Fitting a Minibinder to a Lactococcus XRE Regulator

How does a small protein cover a surface that is part oily and part charged? This site on an XRE family transcriptional regulator from Lactococcus mixes leucines and isoleucines, which favor burial, with acidic and basic side chains, which need water or a polar partner. The binder is a helical miniprotein of 83 residues.

The target sequence is: MMLKDRLKISRINANLTQKQMATLLNISQPYYAKWESGERNPKGDNIQKLSEILNVSPDYLQGRDDGLEDIIEVLKEKTLSEEDKQEIIALLNTYLTNK

The starting binder is: SEVREEIREIVRRFREDIREAIEEGSQELMLLIIVEAAIEVLEHFRRKYGRLTRRERRYLMSILFRELSDAIEEVEEEARRRQ

Predicted complex (target, then binder):
């Protein structure tokens, strides 16, 4: 999943329009739209502002998250019951929250 | 208990992988280790006792979490002492 996709999903989840995002960032709406299209990437200062506005981590936006999504894909390829997968996912979440 | 000791032995087999994950700062490698250890525990006790109930699986996972946490702490302590 690309930065542009994570940005768009986060904005929609925050119930904000692109225009509202641009206003909060003090930039033009067309310039903001280029970030969501993937034509341009926001820079570090704007990454921090985006994370604060959208209440997500900068690492999530940049695709430097905890790797859990990649591990879930590994689990789908294993020959495991759904009950076993659920227990393993619960264990992974417990590890991640107690770091 | 015998269950805890068997899980500790399973976790011990992953100790070098745990050390590698800590030294590299690789959370992805650590998550893979946890997945593989959990599979090994579930398969080991399913072979030994047959079908596992949901409560039994949860119990095994709670013990595994504790043993993994202890092993991680031991490896982190070793790394600090070498510096």
């Amino acid at each position: 999943m690309m930065l542009k996709d994570r940005l768009k999903i986060s904005r929609i989840n925050a119930n904000l329009t692109q225009k509202q995002m641009a206003t909060l960032l003090n930039i033009s709406q067309p310039y903001y739209a280029k970030w969501e299209s993937g034509e341009r990437n926001p820079k570090g200062d704007n990454i921090q502002k985006l994370s604060e506005i959208l209440n997500v981590s900068p690492d999530y936006l940049q695709g430097r998250d905890d790797g859990l999504e990649d591990i879930i894909e590994v689990l789908k390829e294993k020959t495991l019951s759904e009950e076993d997968k659920q227990e393993i996912i619960a264990l992974l979440n417990t590890y991640l929250t107690n770091k | 208990s015998e269950v805890r000791e068997e899980i500790r032995e399973i976790v011990r087999r992953f100790r070098e992988d745990i050390r590698e994950a800590i030294e590299e700062g690789s959370q992805e490698l650590m998550l893979l280790i946890i997945v593989e250890a959990a599979i090994e525990v579930l398969e080991h006790f399913r072979r030994k006792y047959g079908r596992l109930t949901r409560r039994e699986r949860r119990y095994l996972m709670s013990i595994l979490f504790r043993e993994l946490s202890d092993a991680i702490e031991e490896v982190e302590e070793e790394a600090r002492r070498r510096q």

All structures and binding outcomes here are computed, and none is measured. Each variant is compared with its parent, the best design so far.

Would Q27N be considered an affinity-maturing change? No, predicted affinity stays flat. In the binder's second helix, Gln27 hydrogen-bonds to the target's Lys99 and Asp66 backbone and rests against its Leu96. The shorter asparagine keeps only the Lys99 bond, so the other contacts seem to add little. The starting design remains the parent.

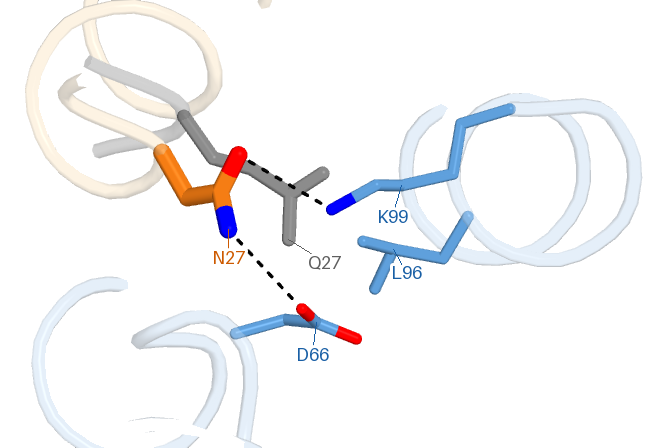
Q27N, with the old side chain in gray, the new one in orange, and target residues Asp66, Leu96 and Lys99 in blue. Only one of the repeated predictions is pictured each time, with dashes for its possible hydrogen bonds; the text counts only contacts that most of the models share.

How does M61L look for binding? Poor; modelled binding deteriorates. Met61, in the binder's third helix, only grazes target Glu87 and Leu91, yet with leucine the binder cannot be placed reliably on the target. Such light contacts do not explain the loss. Methionine stays.

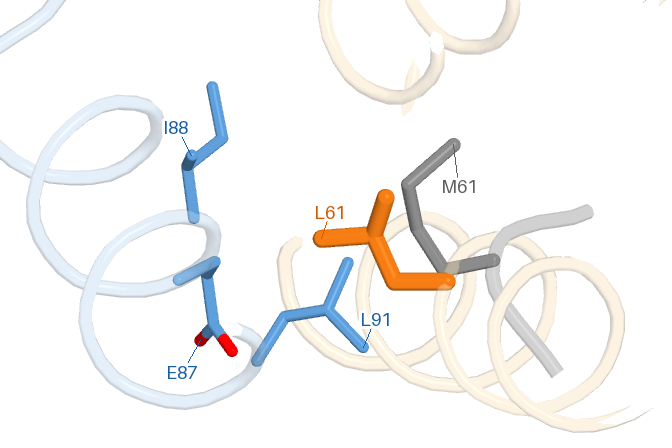
M61L beside target Glu87, Ile88 and Leu91.

Does E28R strengthen how the binder holds onto the target? Yes, it is predicted to strengthen binding. Glu28 in the binder's second helix puts a negative charge near target Asp70, whereas arginine forms a salt bridge with that residue. Turning repulsion into attraction probably accounts for the gain, and this variant becomes the parent.

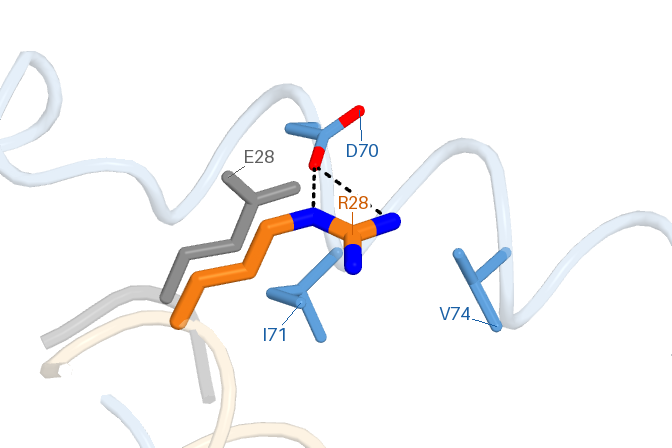
E28R with target Asp70, Ile71 and Val74.

Is V35A expected to improve, impair or maintain binding? It likely improves it. Val35 in the binder's second helix presses against target Leu75 and Leu92. Alanine only brushes those two and target Ile71 and Ile88, while binder Leu31 gains a contact with target Gly67. A smaller side chain may let the helix settle more comfortably. The mutation is carried forward with E28R.

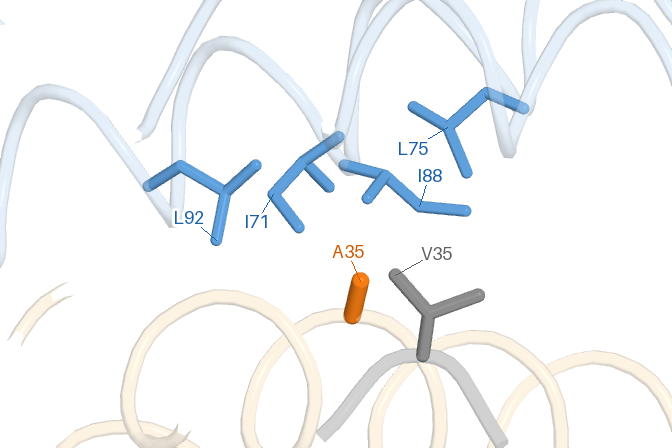
V35A among target Ile71, Leu75, Ile88 and Leu92.

Is binding lost with A35G? Yes, predicted binding declines sharply. Glycine stays marginally in touch with target Leu75, Ile88 and Leu92 but loses Ile71, and binder Leu31 parts from target Gly67. Removing the methyl group may leave a gap and loosen the helix. Valine thus seems too large here and glycine too small, and alanine is retained.

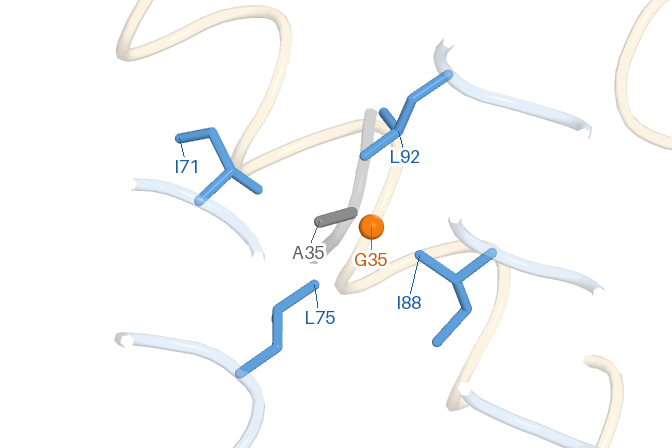
A35G among target Ile71, Leu75, Ile88 and Leu92.

Would R54H count as affinity maturation? No, computed affinity stays level. Arg54 in the binder's third helix hardly reaches target Glu87 in this parent, while histidine makes a hydrogen bond to it. That bond may merely offset the loss of positive charge near an acidic surface. Arginine stays.

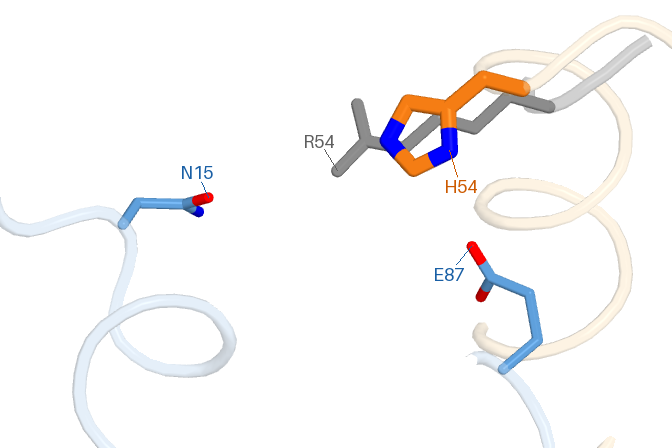
R54H with target Asn15 and Glu87.

How does R57K look for binding? Promising: predicted binding improves. In the parent, Arg57 of the binder's third helix lies against target Glu83 and Glu87. Lysine keeps the Glu87 contact and forms salt bridges with target Glu83 and Asp84, and binder Arg54 now also meets Glu83. Since the charge is the same, the benefit probably comes from its placement. R57K joins E28R and V35A in the parent.

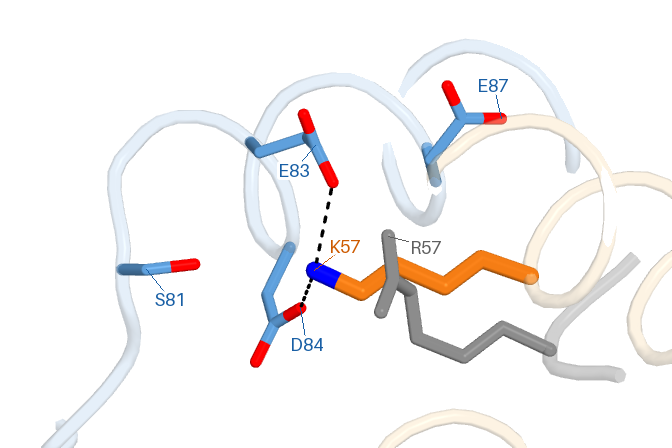
R57K beside target Ser81, Glu83, Asp84 and Glu87.

Does F65G tighten the binder's hold? No, modelled binding stays roughly where it was. Phe65 in the binder's third helix lies across target Leu91, Thr94, Tyr95 and Asn98, while glycine just skims Leu91. The contacts do not explain why losing the ring costs so little. The parent keeps phenylalanine.

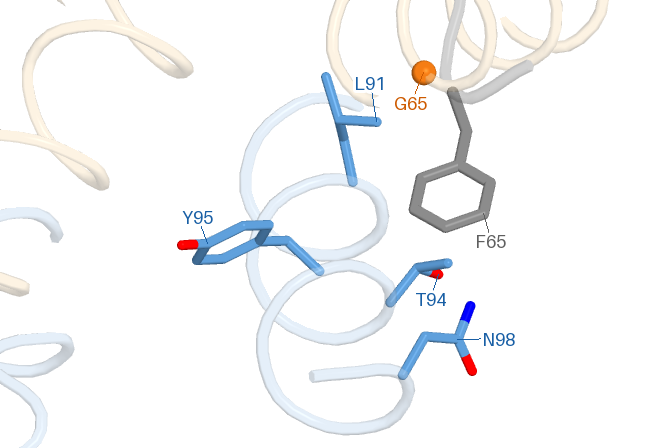
F65G with target Leu91, Thr94, Tyr95 and Asn98.

Should A71S improve, impair or maintain binding? It is expected to maintain it. Neither alanine nor serine at this spot in the binder's third helix makes a lasting contact with the target, so the added hydroxyl has no evident partner there. The mutation is not kept.

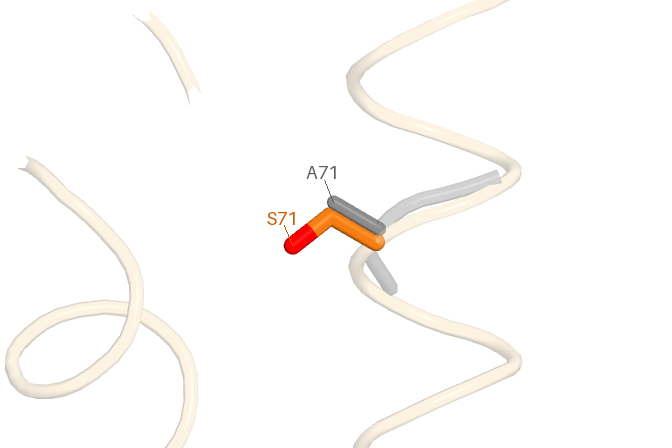
A71S, with no target residue close enough to draw.

Is binding lost with L42S? Yes, computed binding falls steeply. Leu42 in the binder's second helix sits against target Asp84 and Ile88, and the small, polar serine holds on to neither. Binder Leu31 picks up target Leu68, but this apparently cannot repay the lost hydrophobic cover over Ile88. Leucine remains.

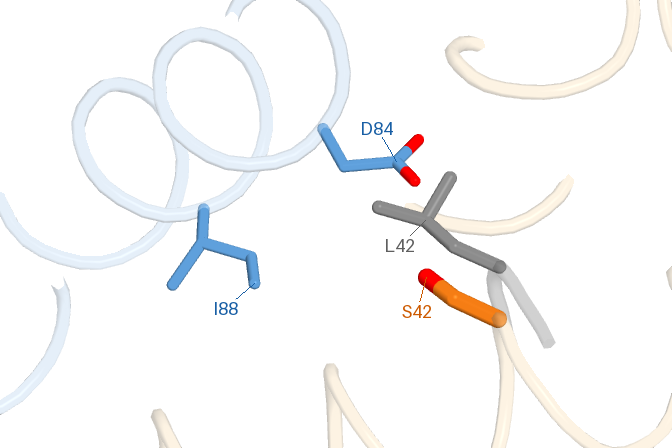
L42S beside target Asp84 and Ile88.

Would E73R mature the binder's affinity? No, predicted affinity is essentially unchanged. This mutation reverses a charge in the binder's third helix, but neither side chain engages the target steadily, which probably explains the indifference. The parent is unchanged.

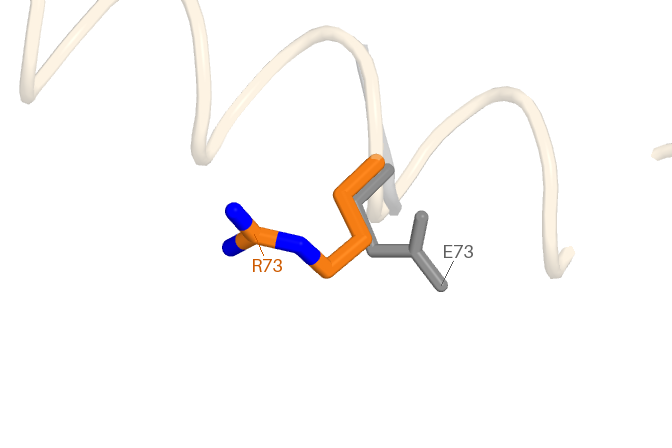
E73R, with no target residue near enough to show.

How does E36D look for binding? Unremarkable, with modelled binding about the same. Glu36 in the binder's second helix forms a salt bridge with target Lys78. The shorter aspartate keeps the negative charge but scarcely reaches the lysine, suggesting that the bridge itself is dispensable. Glutamate is retained.

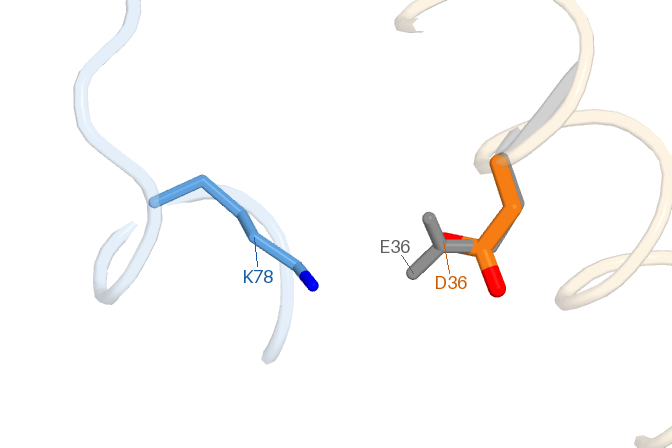
E36D next to target Lys78.

Does E5R strengthen the binder's grip? No, predicted binding hardly moves. Position 5 lies in the binder's first helix, where neither glutamate nor arginine has a consistent target partner to attract or repel. The mutation is left behind.

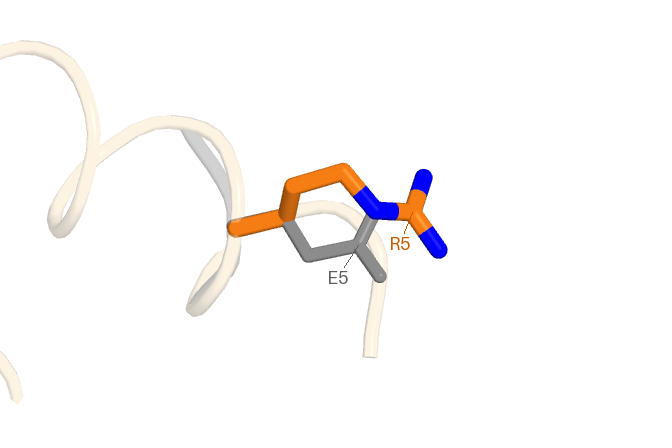
E5R, with no target residue within drawing range.

Is Y49F likely to improve, impair or maintain binding? It is predicted to maintain it. The mutation removes a hydroxyl from Tyr49 in the binder's second helix, and the ring makes no persistent target contact with or without it. Tyrosine stays.

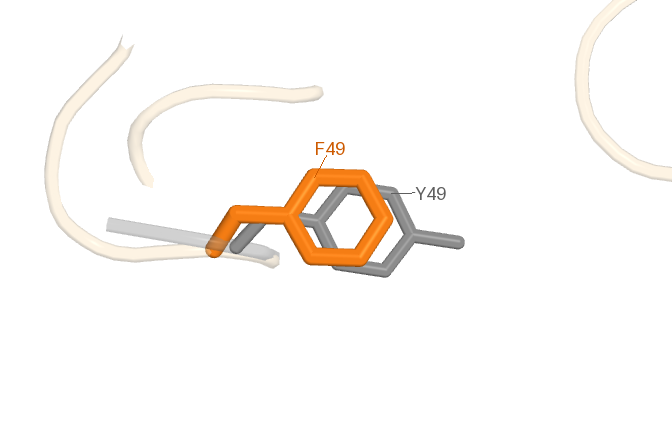
Y49F, with no target residue close enough to appear.

Is binding lost with E36R? Yes, modelled binding declines. The binder's residue 36 trades its salt bridge with target Lys78 for one with target Glu77. Binder Ile39 likewise shifts from Lys78 to Glu77, and binder Arg28 gains target Ile71, but binder Glu43 now sits near the like-charged Glu77. Binder Gln27 and Leu31 also lose target Asp66 and Gly67, respectively. Since aspartate is tolerated, the likely trouble is a positive charge near Lys78 and the rearrangement that follows. Glu36 is kept.

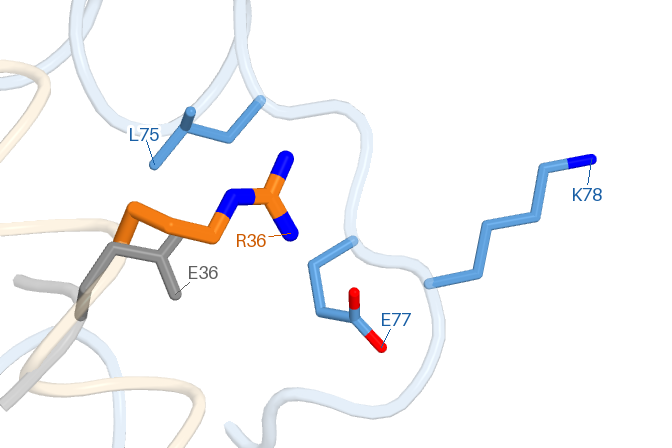
E36R with target Leu75, Glu77 and Lys78.

Would L32V be an affinity-maturing change? No, it severely erodes predicted affinity. Both side chains, in the binder's second helix, contact target Ile71. Binder Gln27 loses its hydrogen bond to the target's Asp66 backbone, but Q27N gives that up harmlessly, so the contacts leave the drop largely unexplained. Valine's shorter reach and lower helix preference may contribute. Leucine stays.

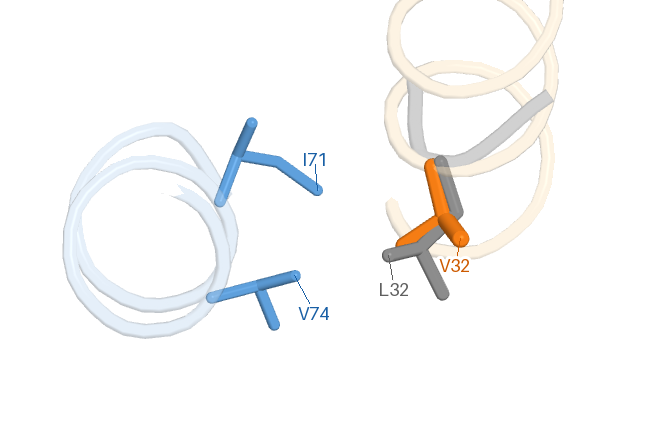
L32V beside target Ile71 and Val74.

How does A38E look for binding? Very poor; computed binding deteriorates greatly. Ala38 in the binder's second helix rests on target Ile88, and glutamate extends to target Leu91 as well. Binder Ile39 gains Ile88, while binder Ile34 loses Leu91. Forcing a larger, charged group between hydrophobic side chains is the probable cost, and the parent keeps alanine.

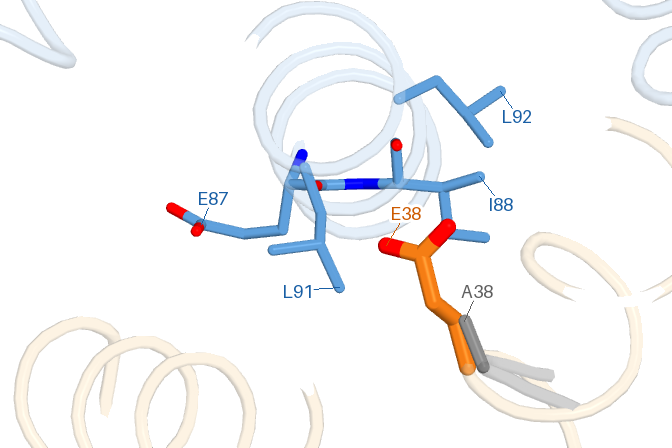
A38E among target Glu87, Ile88, Leu91 and Leu92.

Does L31H strengthen the hold on the target? No, predicted binding gets much weaker. Leu31 in the binder's second helix nestles among target Gly67, Ile71, Leu92, Tyr95 and Leu96. Histidine loses Gly67 and Leu92, and binder Gln27 lets go of target Asp66 and Leu96. A flat, polar ring seems ill suited to this mostly oily hollow, so leucine remains.

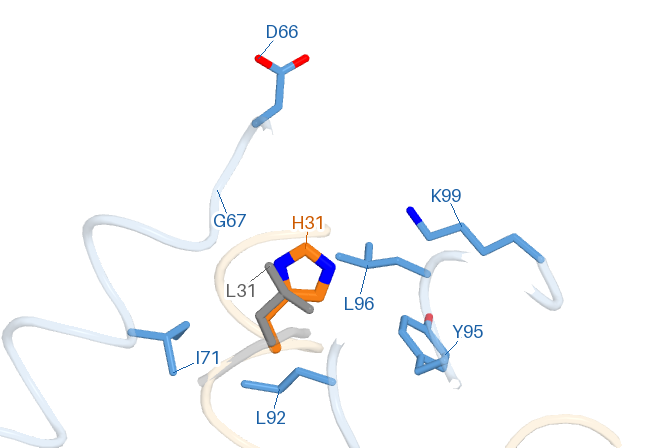
L31H with target residues including Gly67, Ile71, Leu92, Tyr95 and Leu96.

Is A38V expected to improve, impair or maintain binding? It likely impairs it, by a large margin. Like glutamate, valine touches target Leu91 as well as Ile88, and binder Ile39 again gains Ile88. Meanwhile binder Leu42 loses Ile88, and binder Arg58 loses a salt bridge with target Glu87. Because a nonpolar replacement also fares badly, bulk alone seems enough to disturb this position. Alanine stays.

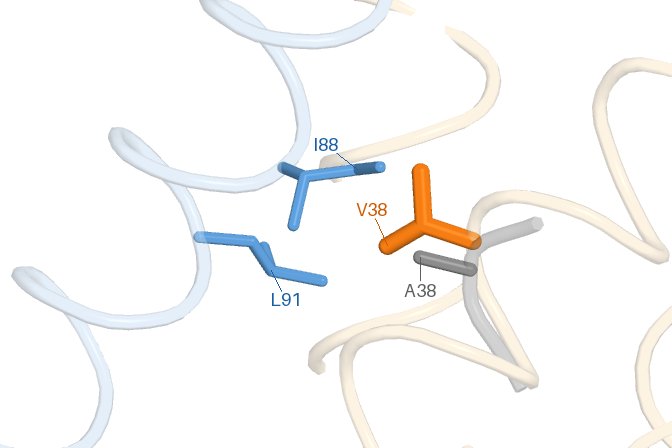
A38V beside target Ile88 and Leu91.

The best design overall carries E28R, V35A and R57K. It is predicted to bind far better than the starting design, and its interface is modelled with confidence.

Its sequence is: SEVREEIREIVRRFREDIREAIEEGSQRLMLLIIAEAAIEVLEHFRRKYGRLTRREKRYLMSILFRELSDAIEEVEEEARRRQ

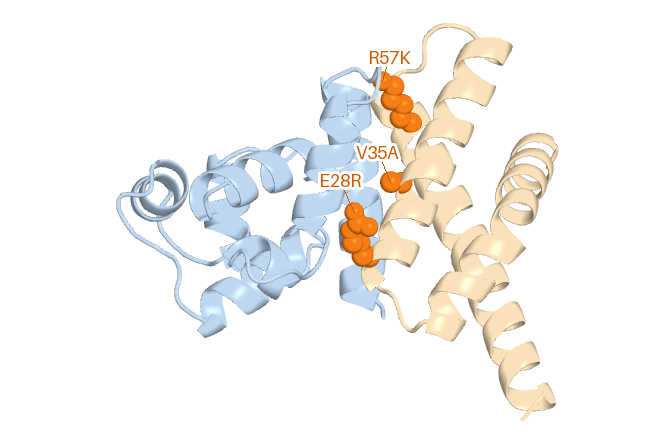
The final complex, with the target in pale blue, the binder in pale orange, and the side chains changed by E28R, V35A and R57K as orange spheres.

For this target, the predictions favor a binder whose second helix fits closely along the hydrophobic strip formed by target Ile71, Leu75, Ile88, Leu91, Leu92, Tyr95 and Leu96. Leucine is preferred at binder positions 31, 32 and 42, and alanine at 35 and 38, where there appears to be room for little more than a methyl group. Binder Met30, Ile34, Ile39 and Leu64 add nonpolar contacts, though no variant tests them. Binder Met61 is worth keeping despite its light touch, whereas Phe65 matters less than its contacts suggest.

Around that strip, the predictions favor complementary charge: arginine at binder position 28 facing target Asp70, lysine at 57 facing target Glu83 and Asp84, and an acidic residue at 36 near target Lys78. They disfavor polar replacements for binder Leu31 and Leu42, valine at 32, glycine at 35, extra bulk at 35 or 38, and arginine at 36. The mutations tried at positions with no steady target contact bring no predicted gain.